Fitting a nanobody to a bacterial substrate-binding protein

A phenylalanine sits on a helical face of the target, a bacterial branched-chain amino acid ABC transporter substrate-binding protein, among leucines, a tyrosine and several polar amides. The binder is a nanobody, with residues numbered sequentially along each chain. All structures and outcomes here come from computation, not experiment.

Target: MSVVDKDTVDGIALSEDKVIKLLITDHLAWEEEYEHLLILQDKINSYLAFCESGQYKEVYEDCEAESVVFEIHFLYEPTQNAYKFLEQIPAQAGELSVAIECRVSGDSDNR

Starting binder: EVQLVESGGGLVQAGGSLRLSCVASGIIGVRLGMAWYRQPPGNERDWVATIVLDDTNYADSVKGRFTVSRDNAKNTLYLQMNSLEPEDTATYYCWDERSKIWGQGTLVTVSS

Structure prediction before any mutation:
């Protein structure tokens, strides 16, 4: 499961303070930056719909999430345009409280 | 559900300027790109301008006269139209590439 699978959740966790953490695994390179950004757009919007519909309750039945974090694990360092896109997501998420966290996993894969 | 509402159209003399707005409302996800199209009376819709993040592109017929921009915090797309000509007379439509929806349109009439 990865960023290209817009209809799946790559990972989900619930923290002690009622924050739902959703994982995105992004293994794509940046040579096709625009197409990569379109794939990210679709994945993020599917996650927003997942949160708004309450589908996370199928996993955590007693949970009323108050905020959401999208944690994106990139194999390759995002471009400047990708960071600009990610920075604008909270403003475009409507009433949903969303934060974006990014990790680049290149050092872990080279061992 | 996404709704797009255009405004700012009207009657203007040739050589004049107008600024169109398109407000996106409803439950809206993130949008990478949006566009302006126009439909002259009795004709098909023609592409005018596209904005993706900060990158803009224009049809040759409007390049240098029209400027597309957007304010993501307000979910609003703009089209600044300068040096208007009678050939610019059309209904102008906002287009959202993500949802594949059109706005209702705003009429621009340029008189000589």
């Amino acid at each position: 499961m990865s960023v290209v699978d817009k209809d799946t959740v790559d990972g989900i966790a619930l923290s002690e303070d009622k924050v739902i953490k959703l994982l995105i695994t992004d293994h794509l390179a940046w040579e096709e930056e625009y197409e990569h950004l379109l794939i990210l757009q679709d994945k993020i919007n599917s996650y927003l719909a997942f949160c708004e519909s309450g589908q996370y309750k199928e996993v955590y039945e007693d949970c009323e999430a108050e905020s959401v974090v999208f944690e994106i694990h990139f194999l390759y360092e995002p471009t400047q345009n990708a960071y600009k896109f990610l920075e604008q997501i909270p403003a475009q998420a409507g009433e949903l409280s969303v934060a974006i966290e990014c990790r680049v996993s290149g050092d872990s894969d080279n061992r | 559900e996404v709704q797009l509402v255009e405004s700012g159209g009207g009657l203007v003399q040739a050589g004049g300027s107008l600024r169109l707005s398109c407000v996106a409302s409803g439950i809206i996800g993130v949008r990478l790109g949006m566009a302006w199209y126009r439909q002259p009376p009795g004709n098909e819709r023609d592409w005018v301008a596209t904005i993706v993040l900060d990158d803009t592109n224009y049809a040759d017929s409007v390049k240098g006269r029209f400027t597309v921009s957007r304010d993501n915090a307000k979910n609003t797309l703009y089209l600044q139209m300068n040096s208007l000509e009678p050939e610019d007379t059309a209904t102008y439509y906002c287009w959202d590439e993500r949802s594949k929806i059109w706005g209702q349109g705003t009429l621009v009439t340029v008189s000589s």

In the binder's CDR1 loop, Leu32 lies against target Tyr34, Leu37, Leu38, Gln41 and Phe85, while Val30 meets target Phe85, Ile89 and Gln92. Their backbones hydrogen-bond to target Gln41 and Asn45, respectively. This design is the first running best, and every substitution is made in the binder.

Is phenylalanine in place of Leu32, with glutamine in place of Asp54, a good idea for binding? No, predicted binding drops. The variant cannot be placed reliably, so its contacts are unknown. The ring may crowd leucine's niche, and neutral glutamine cannot keep the salt bridge from CDR2 to target Lys84.

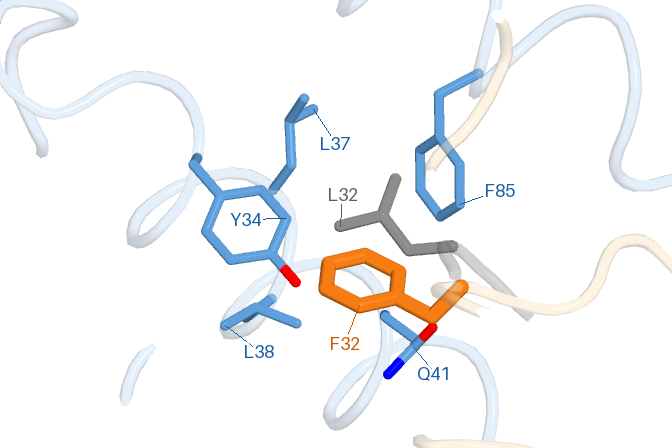
Phenylalanine (orange) in place of Leu32 (gray), overlaid on the earlier pose beside target Tyr34, Leu37, Leu38, Gln41 and Phe85 (blue). Only one of the repeated predictions is pictured each time, with dashes for its possible hydrogen bonds; the description keeps to bonds found in a majority of the models.

Could threonine in place of Val30, with glycine in place of Leu32, cost the binder some grip? Yes, the modelled grip loosens, and no clear binding arrangement emerges. Threonine brings a hydroxyl toward target Phe85 and Ile89, while glycine removes a well-packed side chain; either could be responsible.

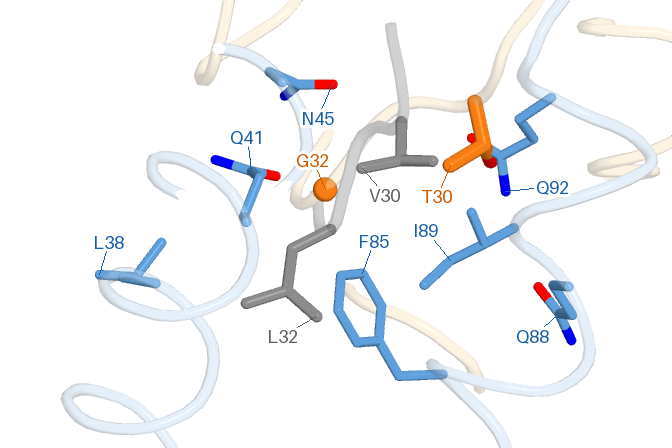
Threonine and glycine in place of Val30 and Leu32, overlaid on the earlier pose near target Gln41, Phe85 and Ile89.

Should methionine in place of Val52 be avoided? Yes, computed binding falls. This CDR2 valine rests on target Tyr34, whereas methionine's position is uncertain. A flexible chain may be harder to settle against that ring.

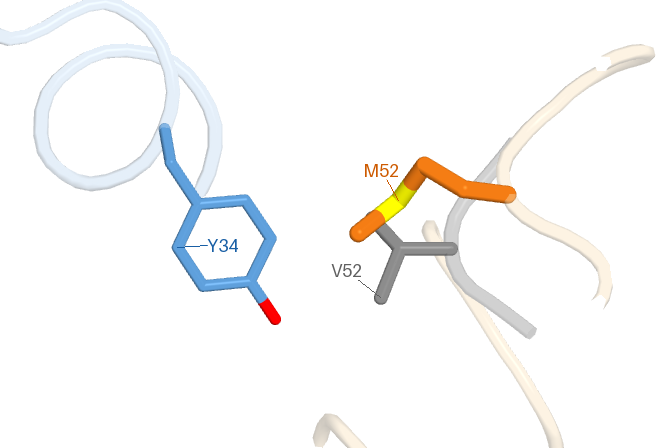
Methionine in place of Val52, beside target Tyr34.

Is complex formation favoured or disfavoured by valine in place of Leu32 and leucine in place of Gly33? Disfavoured, by prediction, with the docking unresolved. Valine may fall short of the target's leucines. Gly33 has no lasting target contact, but adding bulk there could distort CDR1.

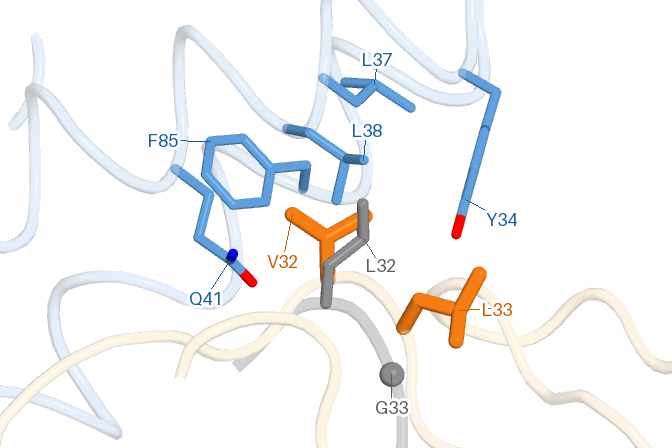
Valine and leucine in place of Leu32 and Gly33, near target Leu37, Leu38 and Phe85.

With lysine in place of Arg31 and leucine in place of Val52, would the complex be more or less stable? It is predicted to be less stable, and its geometry is unclear. Arg31 in CDR1 only grazes target Gln41 and Gln92, so altered packing on target Tyr34 is a plausible cause, though this round cannot separate the substitutions.

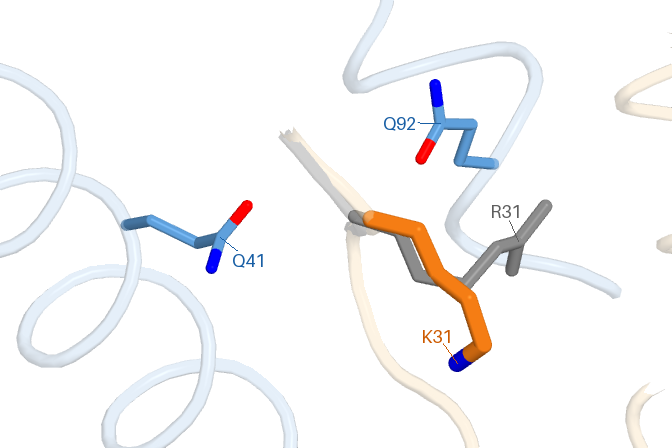
Lysine in place of Arg31, near target Gln41 and Gln92.

Would the variant with alanine in place of Ile27 and serine in place of Val30 bind better or worse than the running best? Worse, in the calculation, which yields no dependable structure. Ile27 in CDR1 just brushes target Glu52, while small, polar serine probably gives up valine's cover of target Phe85 and Ile89.

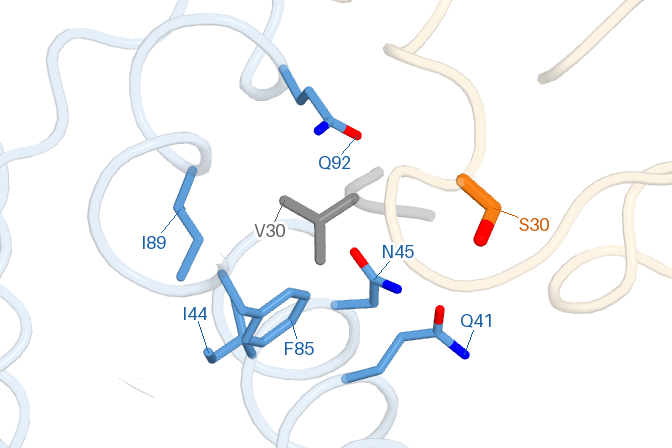
Serine in place of Val30, overlaid on the earlier pose near target Asn45, Phe85 and Ile89.

Is valine in place of Leu32, on its own, a good idea or a bad one? A bad one: expected affinity falls even with Gly33 intact. The new contacts are undetermined, but valine is a carbon shorter and may underfill the space between target Leu37, Leu38 and Phe85.

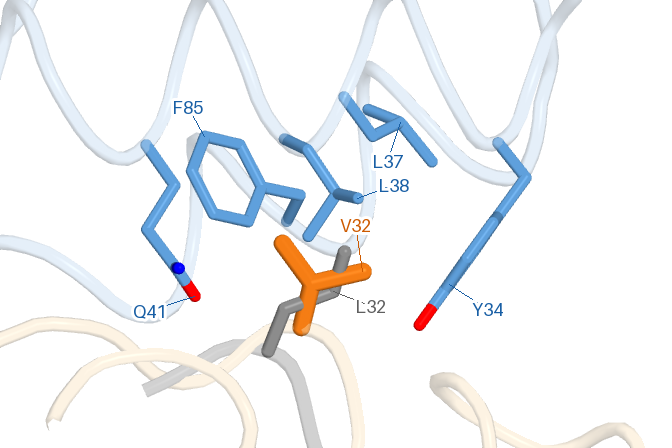
Valine in place of Leu32, among target Leu37, Leu38 and Phe85.

Could tryptophan in place of Leu32 cost some grip? Yes, the predicted hold weakens, and the binder finds no definite seat. Tryptophan offers more hydrophobic surface, but its rigid double ring is probably too large for leucine's niche.

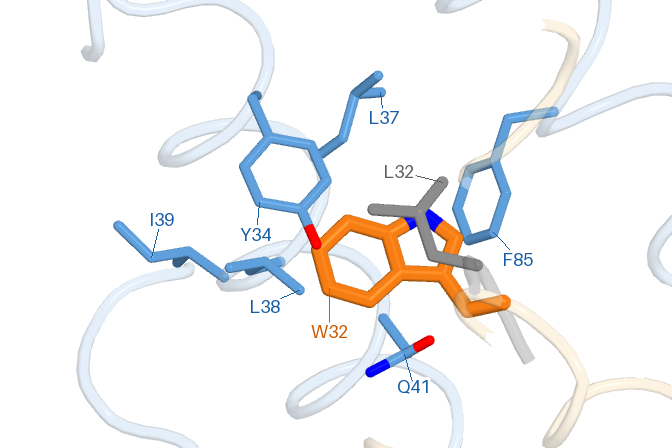
Tryptophan in place of Leu32, overlaid on the earlier pose among target Tyr34, Leu38 and Phe85.

Should tyrosine in place of Leu53 be avoided? Yes, modelled binding declines. This CDR2 leucine nestles against target Asn81 and Phe85. Tyrosine's contacts cannot be assigned, but its longer, flat side chain may fit there poorly.

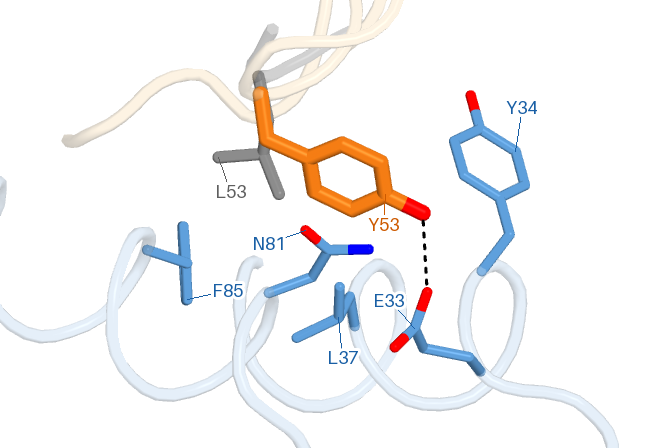
Tyrosine in place of Leu53, near target Tyr34, Asn81 and Phe85.

Do asparagine in place of Ile27 and glutamate in place of Val30 favour or disfavour the complex? They are predicted to disfavour it, leaving its arrangement in doubt. Burying a charge beside target Phe85 plausibly costs more than disturbing the light touch on target Glu52.

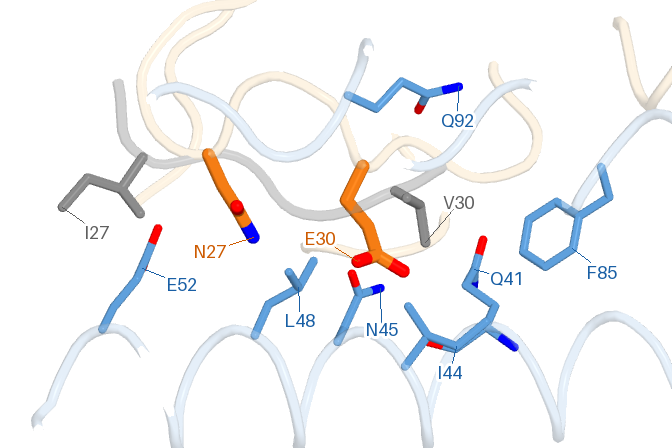
Asparagine and glutamate in place of Ile27 and Val30, overlaid on the earlier pose near target Glu52 and Phe85.

With isoleucine in place of Leu32, would the complex be more or less stable? Less stable, as computed, with no trustworthy placement. The two residues are isomers, so the niche beside target Gln41 and Phe85 seems to select for shape: isoleucine branches next to the backbone, leucine one carbon farther out.

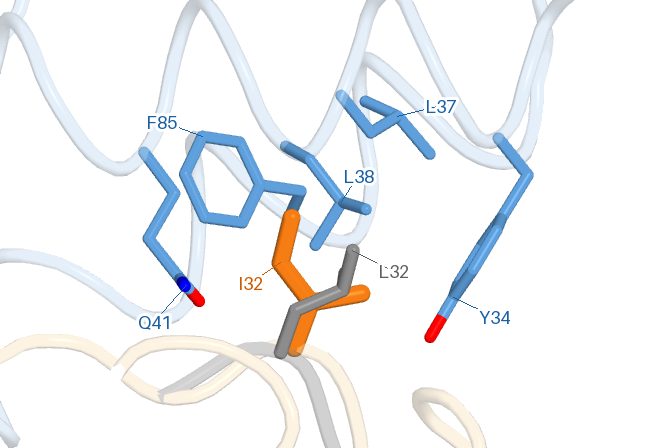
Isoleucine in place of Leu32, among target Leu37, Gln41 and Phe85.

Would the variant with aspartate in place of Glu97 bind the target better or worse than the running best? Worse, by prediction. This CDR3 glutamate hardly reaches target Tyr34, and the variant's orientation is unsettled, so the contacts do not explain the loss.

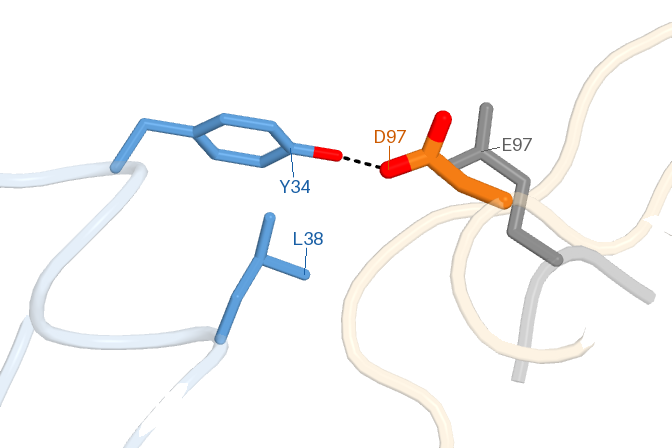
Aspartate in place of Glu97, near target Tyr34 and Leu38.

Is glutamate in place of Arg31, with lysine in place of Arg98, a good idea? No, predicted binding drops, and the interface is left undefined. Arg98 in CDR3 lies along target Gln41 and Asn45. Lysine lacks its flat end group, though the charge reversal at binder position 31 could equally be at fault.

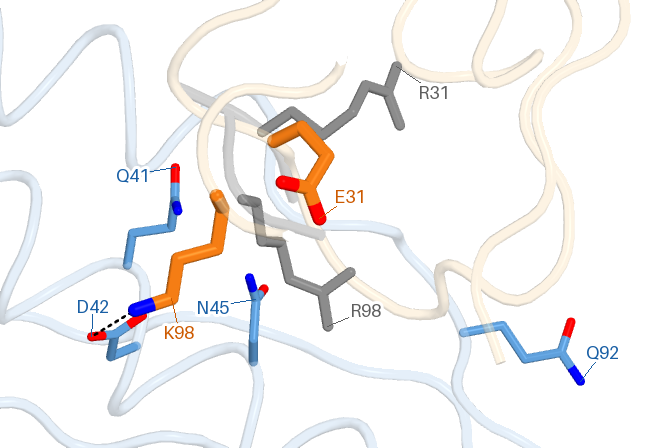
Glutamate and lysine in place of Arg31 and Arg98, near target Gln41, Asn45 and Gln92.

Could proline in place of Leu53 loosen the grip? Yes, it is expected to. No convincing complex emerges, but proline probably cannot match leucine's reach toward target Asn81 and Phe85, and it may bend CDR2.

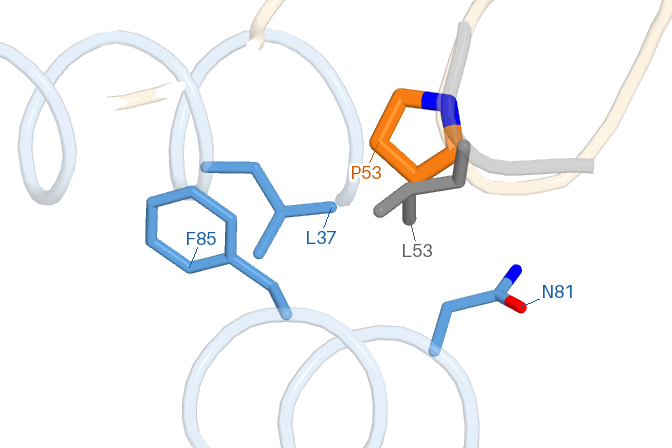
Proline in place of Leu53, overlaid on the earlier pose near target Leu37, Asn81 and Phe85.

Should asparagine in place of Val30, with isoleucine in place of Glu97, be avoided? Yes, computed binding weakens, and the starting design remains the running best. Without a reliable structure, one can suspect either a polar amide against target Phe85 and Ile89 or the change near target Tyr34.

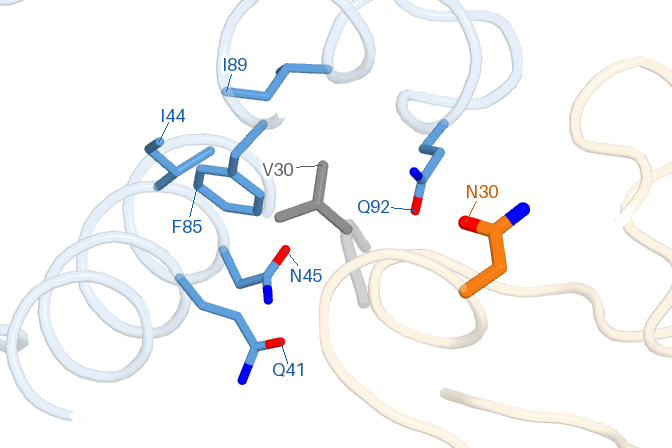
Asparagine in place of Val30, overlaid on the earlier pose near target Asn45, Phe85 and Ile89.

Is complex formation favoured or disfavoured by tyrosine in place of Arg98 and threonine in place of Ser99? Strongly favoured, by prediction, and both enter the running best. Tyrosine keeps arginine's packing against target Gln41 and Asn45 and extends it to Asp42, while binder Ile28 gains contact with target Glu52. Neither serine nor threonine at position 99 holds a target contact. A broad ring resting on the helix is therefore the likelier cause, although this round does not isolate it.

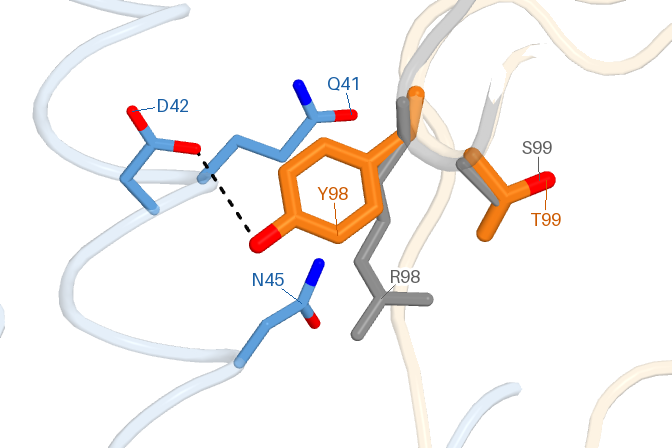
Tyrosine and threonine in place of Arg98 and Ser99, beside target Gln41, Asp42 and Asn45.

With tyrosine in place of Ile27 and phenylalanine in place of Val52, would the complex be more or less stable? More stable, as modelled, and both are carried forward. Phe52 keeps valine's contact with target Tyr34 and adds Leu37, so a rigid ring may suit this patch better than methionine or leucine. Tyr27 skims target Asn45, whereas Ile27 in the preceding design has no steady partner. Elsewhere, binder Ile28 meets target Ala93, binder Arg31 gains a backbone hydrogen bond with target Gln92, and binder Val30 loses contact with target Gln41. Either substitution may account for the gain.

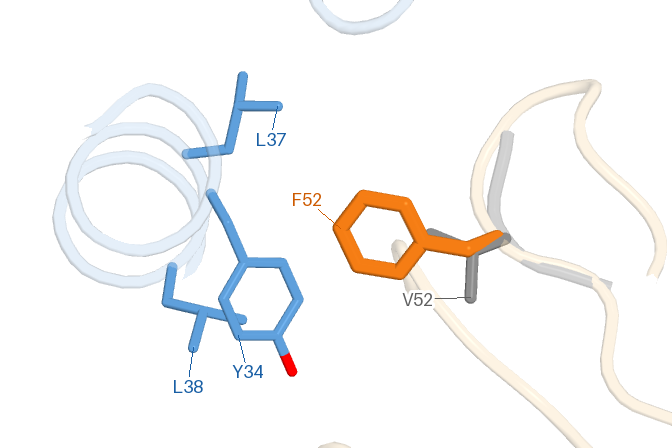
Phenylalanine in place of Val52, beside target Tyr34, Leu37 and Leu38.

Would the variant with tyrosine in place of Ile28 bind better or worse than the running best? Better, by prediction, and it becomes the running best. Ile28 lies against target Ala93 and Gly94, yet tyrosine merely grazes target Asn45. The benefit may come indirectly, from a shift of CDR1: binder Tyr27 settles onto target Leu48, and binder Val30 trades target Ile44 and Gln92 for Gln88. The hydrogen bond between binder Arg31 and target Gln92 is lost.

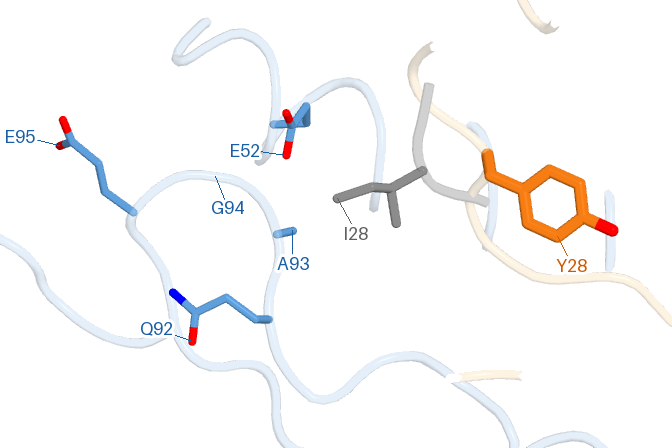
Tyrosine in place of Ile28, with target Glu52, Ala93 and Gly94.

Is lysine in place of Tyr27, with histidine in place of Tyr98, a good idea or a bad one? A bad one: predicted binding drops sharply, and neither is kept. Tyr27 covers target Leu48, Ala49 and Glu52, whereas lysine scarcely reaches Glu52 despite their opposite charges. Histidine retains Tyr98's packing on target Gln41 and Asp42 and its hydrogen bond to Asp42, but loses Asn45. Binder Val30 leaves target Gln88 and, with binder Arg31 and Asn72, gains contact with target Gln92. Lost ring packing at either position probably outweighs those gains.

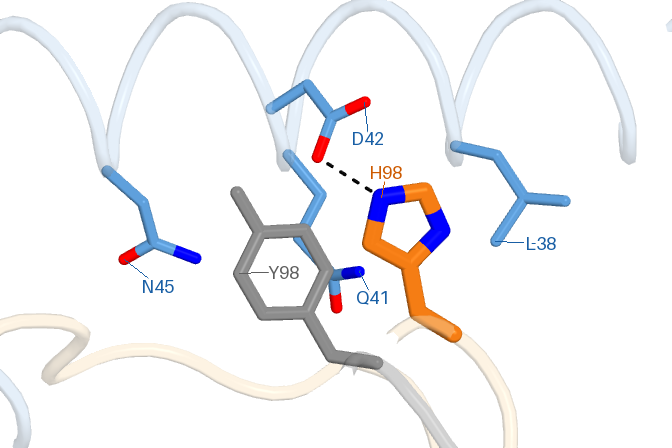
Histidine in place of Tyr98, beside target Gln41, Asp42 and Asn45.

The best design overall carries Tyr27, Tyr28, Phe52, Tyr98 and Thr99. Its interface is modelled with confidence, and it is predicted to bind far better than the start.

Final binder: EVQLVESGGGLVQAGGSLRLSCVASGYYGVRLGMAWYRQPPGNERDWVATIFLDDTNYADSVKGRFTVSRDNAKNTLYLQMNSLEPEDTATYYCWDEYTKIWGQGTLVTVSS

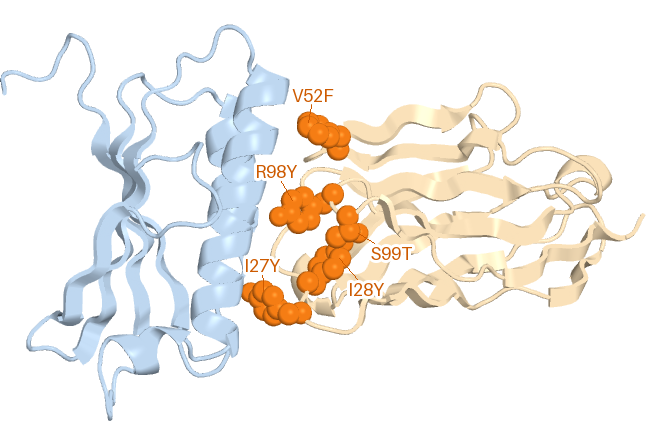
The final complex, with the target pale blue, the binder pale orange and the substituted side chains as orange spheres.

The predictions favour a closely fitted hydrophobic centre around target Phe85, made of binder Val30, Leu32 and Leu53, with backbone hydrogen bonds to target Gln41 and Asn45. Around it they favour aromatic rings: Tyr98 on target Gln41, Asp42 and Asn45, Tyr27 on target Leu48, Ala49 and Glu52, and Phe52 on target Tyr34, although each arrives with a second substitution. Tyr28 helps as a single change, apparently through its neighbours.

They disfavour resizing or rebranching binder Leu32, tyrosine or proline at position 53, methionine at 52 and aspartate at 97. On the weaker evidence of paired substitutions, they also argue against polar side chains at position 30 and against giving up the tyrosines at 27 and 98.